# Reading a nanobody interface through its mutations

The target is a DUF4936 domain-containing protein from Oxalobacteraceae.

Target sequence: MDLYIYYRVRAQHANTLLGKLRALQLVLQAQHGVRPGLKRRPIEKDGLQTWMEIYEHLAPEAADHFLQALASAGAAAGIDTLIDGERHVERFEDVAVCA

Starting nanobody, numbered sequentially along the chain: EVQLVESGGGLVQPGGSLRLSCAASGFTFDFYDIIHWVRRAPGKGEELVARIFLFSGRTYYADSVKGRFTISADISKNTAYLQMNSLRVEDTAVYYCARGSETITAGDYRQYIEHWGQGTLVTVSS

Predicted starting complex, target first:
């Protein structure tokens, strides 16, 4: 299972958020065995960037516990004050292709 | 005033088709919204029928409606749709549109539905 976490970021907070996220993702990788990623849409709108955190290689049954750990770690790192609004979650599972 | 307004319900024969609409009023659908169609049949609990994630375009369907129902959204019209084909008597229910979210805020992970429509009745009968 893969988790996509997306949100808006004001451009003025982007560099600070990047530093905090890099540190956070290393810790989460070590603790949970996830493969972290971080992407941003190439087009900024009204001074807002759209960012996406990616966490791959989760067992489906571990997803809720990981999401709570991610939320707690983000709060401890001060990420919530750098993000515009809430962090939104979307879950992706491997799909058996049927014709 | 924030509202979801369903329309397009009615009486239809088995095998027929209906298209339900869910129009947002007082707000605009945004890139992160999740739109649900939920139905409640007489004497039964709620069933999630279909779901669409606006960010990815991904959809979910209950096994009972897979291949017959299609959820879609047109953000420019601030409206979501449920196309219902090959209708069966068992599809008779009040159909609700709902706007939901799965989020992390203030250190907490949450799933919730923020807004519900009033419902539209679909009756499948000979």
């Amino acid at each position: 299972m893969d988790l996509y976490i997306y949100y808006r970021v004001r451009a003025q907070h982007a560099n600070t958020l990047l530093g905090k996220l890099r540190a956070l993702q290393l810790v989460l990788q070590a603790q949970h065995g996830v493969r972290p990623g971080l992407k941003r849409r190439p087009i900024e709108k009204d001074g807002l960037q759209t960012w996406m955190e990616i966490y791959e290689h989760l067992a489906p049954e571990a997803a809720d516990h990981f999401l709570q750990a991610l939320a707690s770690a983000g709060a401890a790192a001060g990420i919530d004050t750098l993000i515009d609004g809430e962090r939104h979650v979307e879950r992706f599972e491997d799909v058996a292709v049927c014709a | 005033e924030v509202q979801l307004v369903e329309s397009g319900g009615g009486l239809v024969q088995p095998g027929g088709s209906l298209r339900l609409s869910c129009a947002a009023s007082g707000f605009t659908f945004d890139f992160y919204d999740i739109i649900h169609w939920v139905r409640r049949a007489p004497g039964k609990g709620e069933e999630l029928v279909a779901r669409i994630f606006l960010f990815s375009g991904r959809t979910y369907y209950a096994d009972s409606v897979k291949g017959r129902f299609t959820i879609s959204a047109d953000i420019s019209k601030n409206t979501a749709y449920l196309q219902m084909n090959s209708l069966r008597v068992e599809d008779t229910a009040v159909y609700y549109c709902a706007r939901g979210s799965e989020t992390i805020t203030a250190g907490d992970y949450r799933q919730y539905i923020e807004h519900w429509g009033q419902g539209t009745l679909v009756t499948v009968s000979s």

Every structure and binding outcome here is computed, and none has been measured.

## CDR3 along the target's strand and helix

Q: Binder E102 lies against target V89, shares a backbone hydrogen bond with it, and forms a salt bridge with target R91. Is E102N a gain or a loss for binding, in your view?

A: A large predicted loss, so the starting design remains the reference, our best so far. The mutant cannot be placed reliably on the target. With the loops as they stand, glutamate may give support that asparagine does not replace.

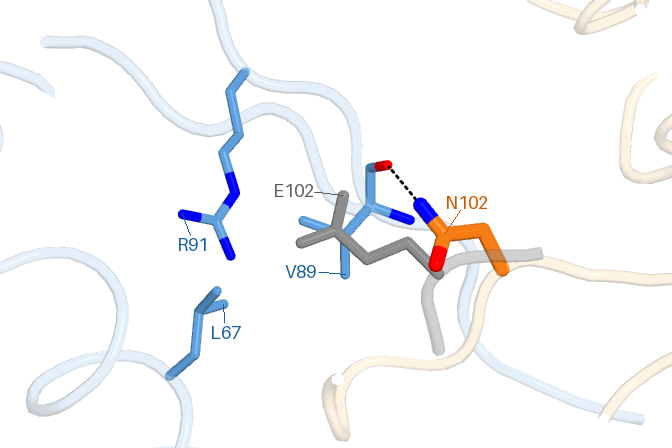
E102N near target L67, V89 and R91, with the old side chain gray, the new one orange and target residues blue. Here and below, any dashes link polar atoms that lie close in one sampled model; the description keeps to bonds found in a majority of the models.

Q: Binder Y32 touches target H88. Binder I104 nestles against target L70, A71, R87 and V89, while binder Y109 touches target L67 and hydrogen-bonds to Q68 and R91. Is binding enhanced by Y32P, I104L and Y109S together?

A: No, it is predicted to diminish. Proline still touches target H88, and leucine keeps the isoleucine's partners while adding target L67. Serine retains only L67. The lost hydrogen bonds may contribute, though the three mutations cannot be judged separately.

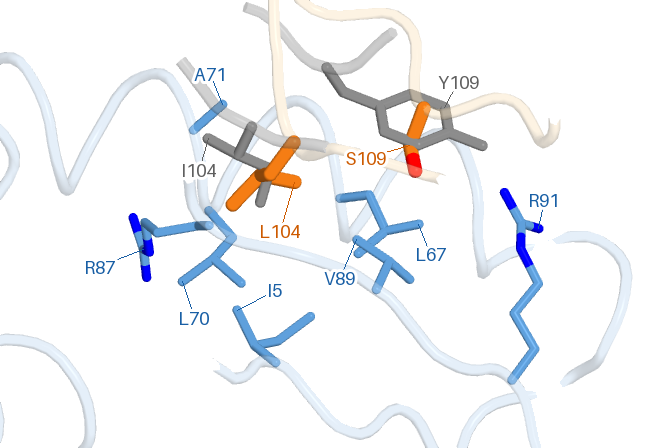
I104L and Y109S with target L67, L70, A71, R87, V89 and R91.

Q: Binder E102 pairs with target V89 and R91, and binder T103 touches target H88 and hydrogen-bonds to E86. Binder T105 also meets that glutamate, and binder A106 grazes target D80. Would you expect E102V, T103V, T105S and A106G to help engagement?

A: Yes, they are predicted to help, and this becomes the reference. Binder V102 gives up the salt bridge but keeps its backbone bond to target V89. Binder V103 and S105 still rest on target E86, and the backbone of binder G106 bonds to target D80. In CDR1, D30 gains a salt bridge to target R8. The loops may simply seat better, but no single mutation can take the credit.

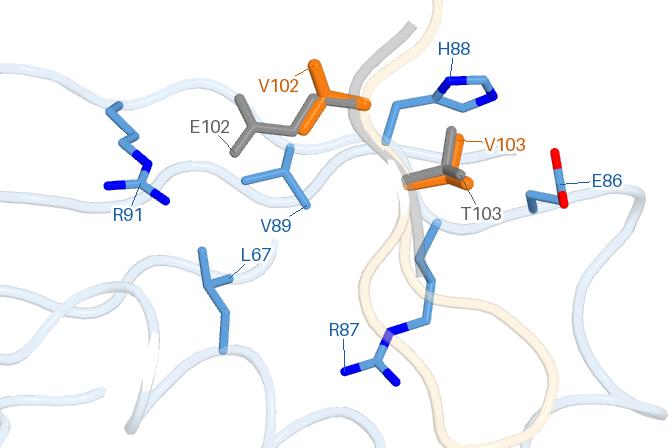
E102V and T103V with target E86, R87, H88, V89 and R91.

## CDR1 and CDR2 over the strands

Q: Binder Y32 now rests on target Y6 and H88, binder F53 covers target E90, and binder D108 skims target Q68 and A71. Were the binder to carry Y32F, F53R and D108R, how would it fare?

A: Likely worse than the reference. Binder R53 forms a salt bridge with target E90, while binder R108 stays peripheral. Binder F32 reaches target Y7 and R8 too, but its neighbour F31 loses target Y6 and Y7. The adjacent rings may be competing for one surface.

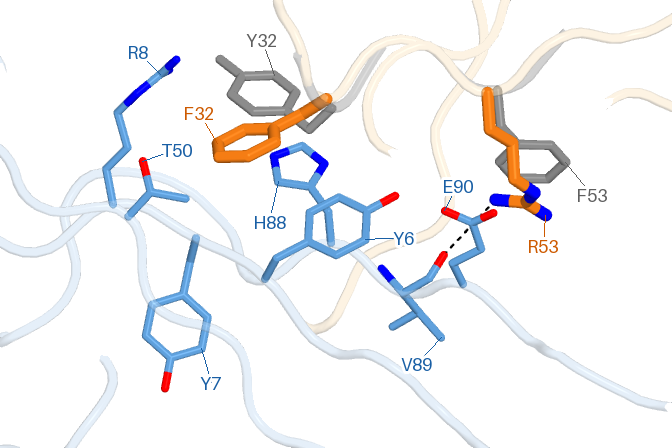
Y32F and F53R with target Y6, Y7, R8, H88, V89 and E90.

Q: Binder D30 pairs with target R8, binder F53 covers target E90, and binder G106 bonds to target D80. Binder R58 forms a salt bridge with target E90 and also contacts R91 and F92. How would you rate D30R, F53Y, R58K and G106R?

A: Very harmful, by prediction. Binder R30 has no lasting partner, K58 keeps only target F92, and the arginine at 106 hardly reaches target D80. Tyrosine preserves the contact with target E90. The lost polar interactions are a plausible cause, especially with a positive charge replacing the partner of target R8.

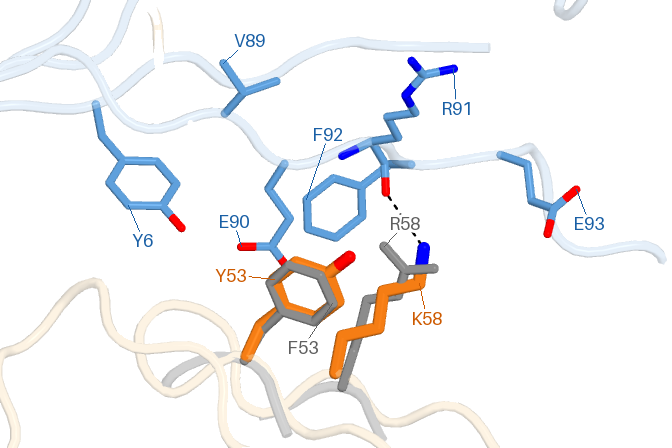
R58K and F53Y with target Y6, E90, R91 and F92.

Q: Again, binder D30 pairs with target R8, binder Y32 meets target Y6 and H88, and binder F53 covers target E90. What's the verdict on D30E, Y32P and F53M?

A: Strongly unfavourable, with much weaker predicted binding. No dependable bound arrangement emerges. Removing two rings while constraining the CDR1 backbone with proline could spoil the fit.

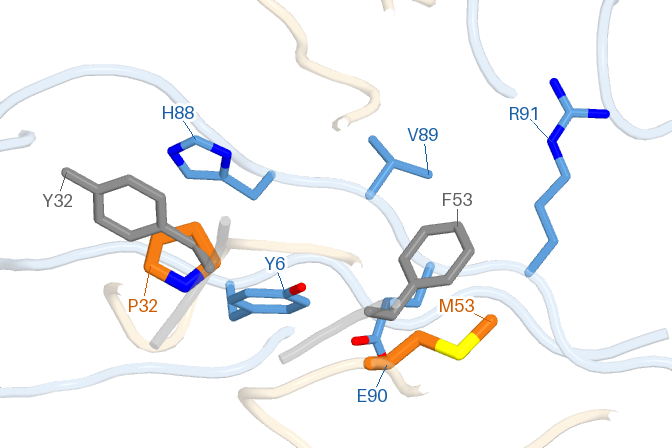
Y32P and F53M with target Y6, H88, V89 and E90.

## The charged patches

Q: Binder R110, in CDR3, forms a salt bridge with target E86. Would you call R110Y a gain or a loss?

A: A predicted loss. Tyrosine finds no stable partner, and binder S105 also slips off target E86. Beyond the bridge itself, this acidic spot may prefer a flexible, positive neighbour to a neutral ring.

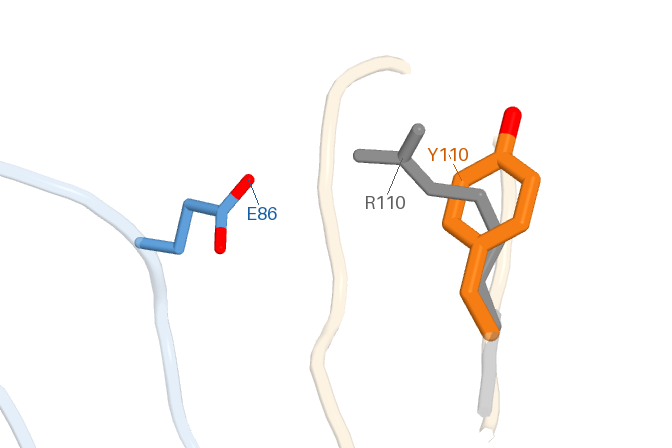
R110Y beside target E86.

Q: Binder F31 lies across target Y6, Y7, R8 and T50, and binder F53 covers target E90. Binder Y109 touches target L67 and hydrogen-bonds to R91. Do F31D, F53Y and Y109E enhance binding?

A: No, modelled binding is diminished. Binder D31 forms salt bridges with target R8 and R41, and binder Y53 stays on target E90. Binder E109 pairs with target R91 but sits near the like charge of target D64, while binder I104 loses target L70 and A71. Repulsion and poorer helix packing may outweigh the new bridges.

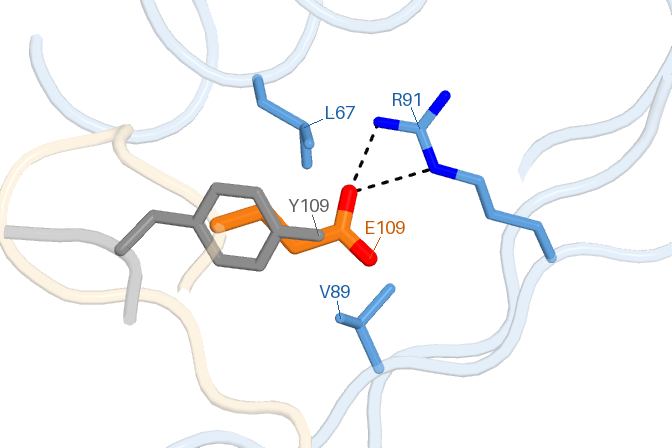
Y109E with target L67, V89 and R91, the old binder overlaid on the new pose.

Q: Binder D30 and F53 meet target R8 and E90, respectively. The backbones of binder V102 and G107 bond to target V89 and Q68. Would you expect D30E, F53H, V102E and G107A to help?

A: No, they are expected to hinder engagement severely. The complex is too uncertain for its contacts to explain why. The starting design accommodates glutamate at 102, so that mutation is not an obvious sole cause.

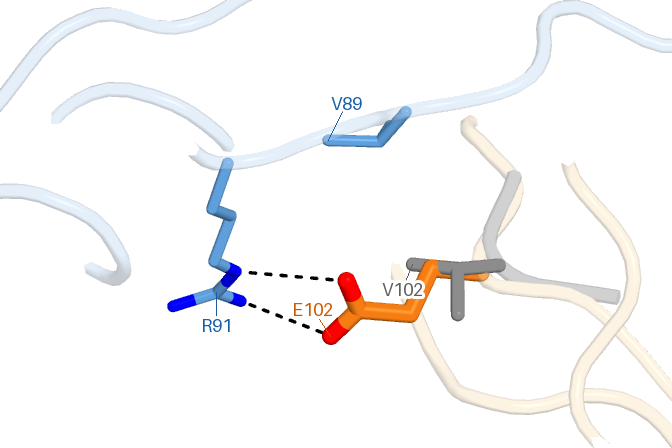
V102E with target V89 and R91.

## CDR2 around target E90 and Y6

Q: Binder Y32 rests on target Y6 and H88. Binder S56 and R58 both make polar contacts with target E90 and touch F92. How would a binder carrying Y32H, S56F and R58W fare?

A: Likely far worse than the reference, and it has no trustworthy placement. Two bulky rings may crowd CDR2 while depriving target E90 of polar partners, although the histidine could also contribute.

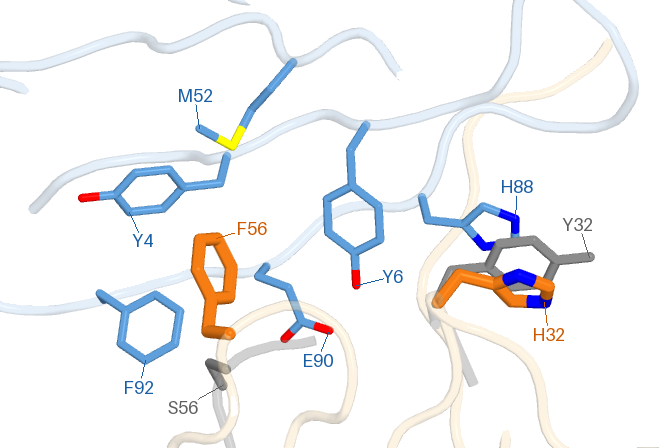
S56F and Y32H with target Y6, M52, H88, E90 and F92.

Q: Binder R58 forms a salt bridge with target E90, bonds to the backbone of target R91 and leans on F92. How would you rate R58N alone?

A: Beneficial, the prediction says, and it joins the reference. Asparagine makes just a hydrogen bond to target E90. The contacts alone do not explain the gain, but a short polar side chain may satisfy the glutamate without the cost of immobilising a long arginine.

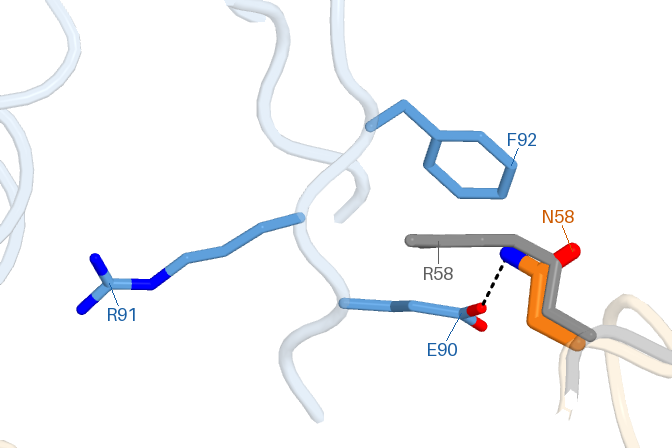
R58N with target E90, R91 and F92.

Q: Binder F55 sits against target Y6 and M52. What's the verdict on F55W?

A: Unfavourable, with a large fall in predicted binding and no reliable docking. Since both residues are aromatic, the likely difficulty is the size or shape of tryptophan.

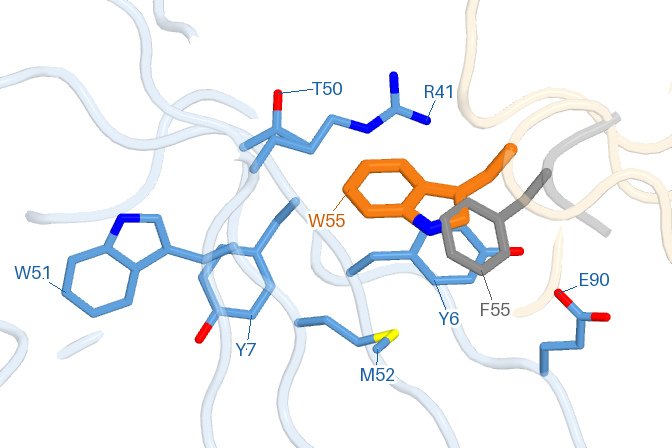
F55W with target Y6, R41, T50 and M52.

## The CDR1 and CDR3 surfaces

Q: Binder F31 covers target Y6, Y7, R8 and T50, binder Y32 meets target Y6 and H88, and binder V102 pairs its backbone with target V89. Are F31E, Y32F and V102N a gain or a loss, in your view?

A: A predicted gain, and all three enter the reference. Binder E31 forms salt bridges with target R8 and R41. Binder F32 takes over the vacated surface and keeps target H88, adding a hydrogen bond to it from its backbone. Binder N102 preserves the pairing with target V89.

Y32F and asparagine at 102 have both appeared in losing trials, so context seems to matter. Perhaps CDR1 now divides the work, with charge at 31 and packing at 32, though the trial does not isolate this.

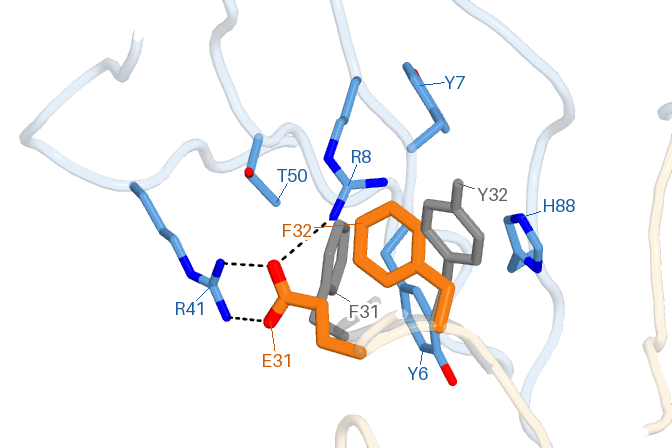
Y32F and F31E with target Y6, Y7, R8, R41, T50 and H88.

Q: Binder D108 only brushes target Q68 and A71. Is binding enhanced by D108V?

A: No, computed binding is essentially unaltered, and the reference keeps aspartate. Valine makes the same glancing contact, which suggests that this position is too peripheral for a hydrophobic group to add much.

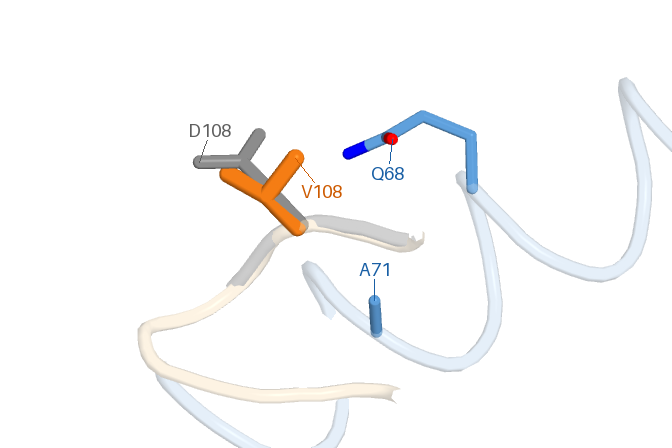
D108V beside target Q68 and A71.

Q: Binder N58 meets target E90 and F92. Binder I104 fits among target L70, A71, R87 and V89, pairing backbones with R87, and binder G107 bonds to target Q68. Would you expect N58Y, I104T and G107L to help?

A: No, engagement is predicted to suffer greatly. Tyrosine keeps only target F92, threonine scarcely reaches target V89, and leucine has no persistent contact. Losing the hydrophobic anchor at 104 probably matters, but hydrogen bonds disappear at each mutated position too.

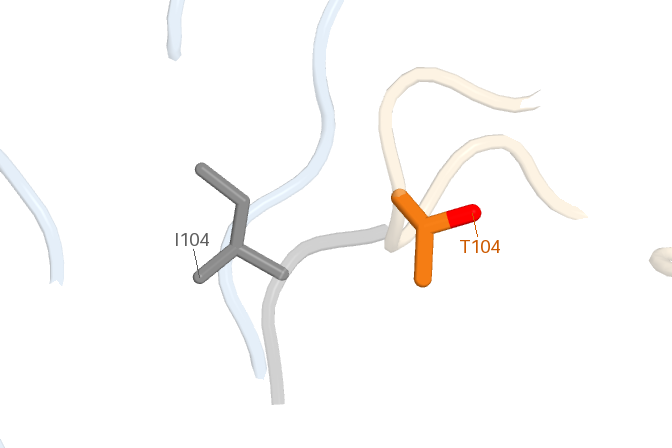
I104T, with the old binder overlaid on the new pose and no target residue near enough to draw.

Q: Binder F32 spans target Y6, Y7, R8, T50 and H88, while the backbones of binder N102 and G107 bond to target V89 and Q68. How would the binder fare with F32I, N102T and G107D?

A: Likely far worse than the reference. Those CDR3 backbone bonds survive, but isoleucine reaches only target Y6 and H88 and loses the hydrogen bond to the latter. Reduced coverage is a plausible cause, and replacing glycine may also strain CDR3.

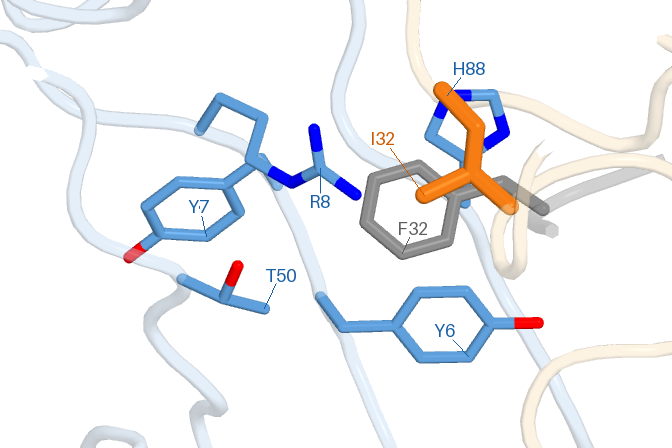
F32I with target Y6, Y7, R8, T50 and H88.

## Beside the target's glutamates

Q: Binder F53 lays its ring against target E90. How would you rate F53Y alone?

A: Neutral, by prediction, so phenylalanine stays. Tyrosine makes the same contact, and its hydroxyl apparently adds little. This suggests that the earlier losses involving F53Y owe more to the accompanying mutations.

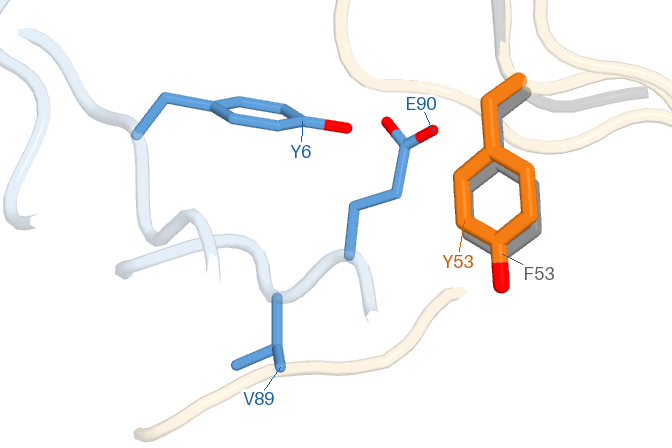
F53Y with target Y6, V89 and E90.

Q: Binder R110 still forms its salt bridge with target E86. What's the verdict on R110K?

A: Neutral, with predicted binding about the same, and the reference keeps arginine. Lysine holds no steady contact, so the bridge itself seems dispensable. Set beside the earlier loss with tyrosine, this points to positive charge or flexibility as the useful property.

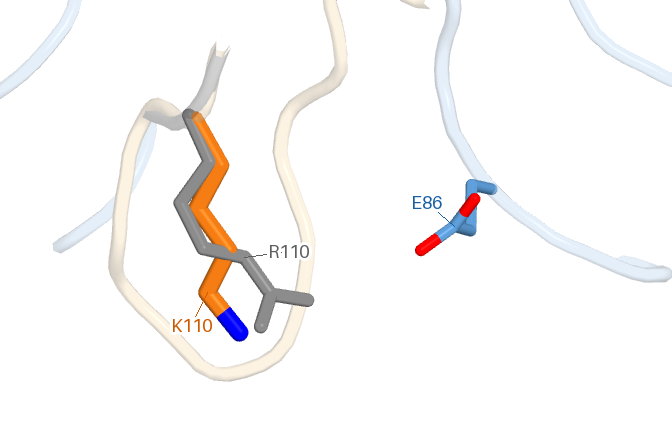
R110K beside target E86.

## What the target wants

The best design carries F31E, Y32F, R58N, E102N, T103V, T105S and A106G relative to the start. It is predicted to bind far better, with a confidently modelled interface.

Its sequence: EVQLVESGGGLVQPGGSLRLSCAASGFTFDEFDIIHWVRRAPGKGEELVARIFLFSGNTYYADSVKGRFTISADISKNTAYLQMNSLRVEDTAVYYCARGSNVISGGDYRQYIEHWGQGTLVTVSS

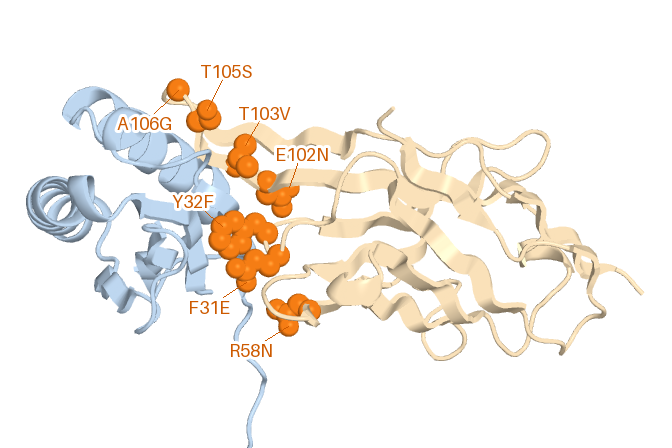
The whole final complex, with the target pale blue, the binder pale orange and side chains that differ from the start as orange spheres.

In CDR1, the predictions favour acidic residues at 30 and 31 facing target R8, with 31 also reaching target R41. Alongside them they favour phenylalanine at 32, spread over target Y6, Y7, R8, T50 and H88. The support is for this combination as a whole.

In CDR2, they favour phenylalanine or tyrosine at 53, phenylalanine at 55 against target Y6, and small polar residues at 56 and 58 that hydrogen-bond to target E90.

In CDR3, they favour backbone pairing from binder 102 and 104 to target V89 and R87, with isoleucine at 104 packed between strand and helix. The preferred side chain at 102 depends on the rest of the binder. The best design also has valine and serine at 103 and 105 against target E86, glycines at 106 and 107, tyrosine at 109 reaching target L67 and R91, and a positive residue at 110.

Single mutations argue against tryptophan at binder 55, tyrosine at 110, and asparagine at 102 in the otherwise unchanged starting design. Grouped mutations warn, less directly, against positive charge at 30, proline or isoleucine at 32, bulky rings at 56 and 58, a polar residue at 104, and replacing binder G107 or Y109.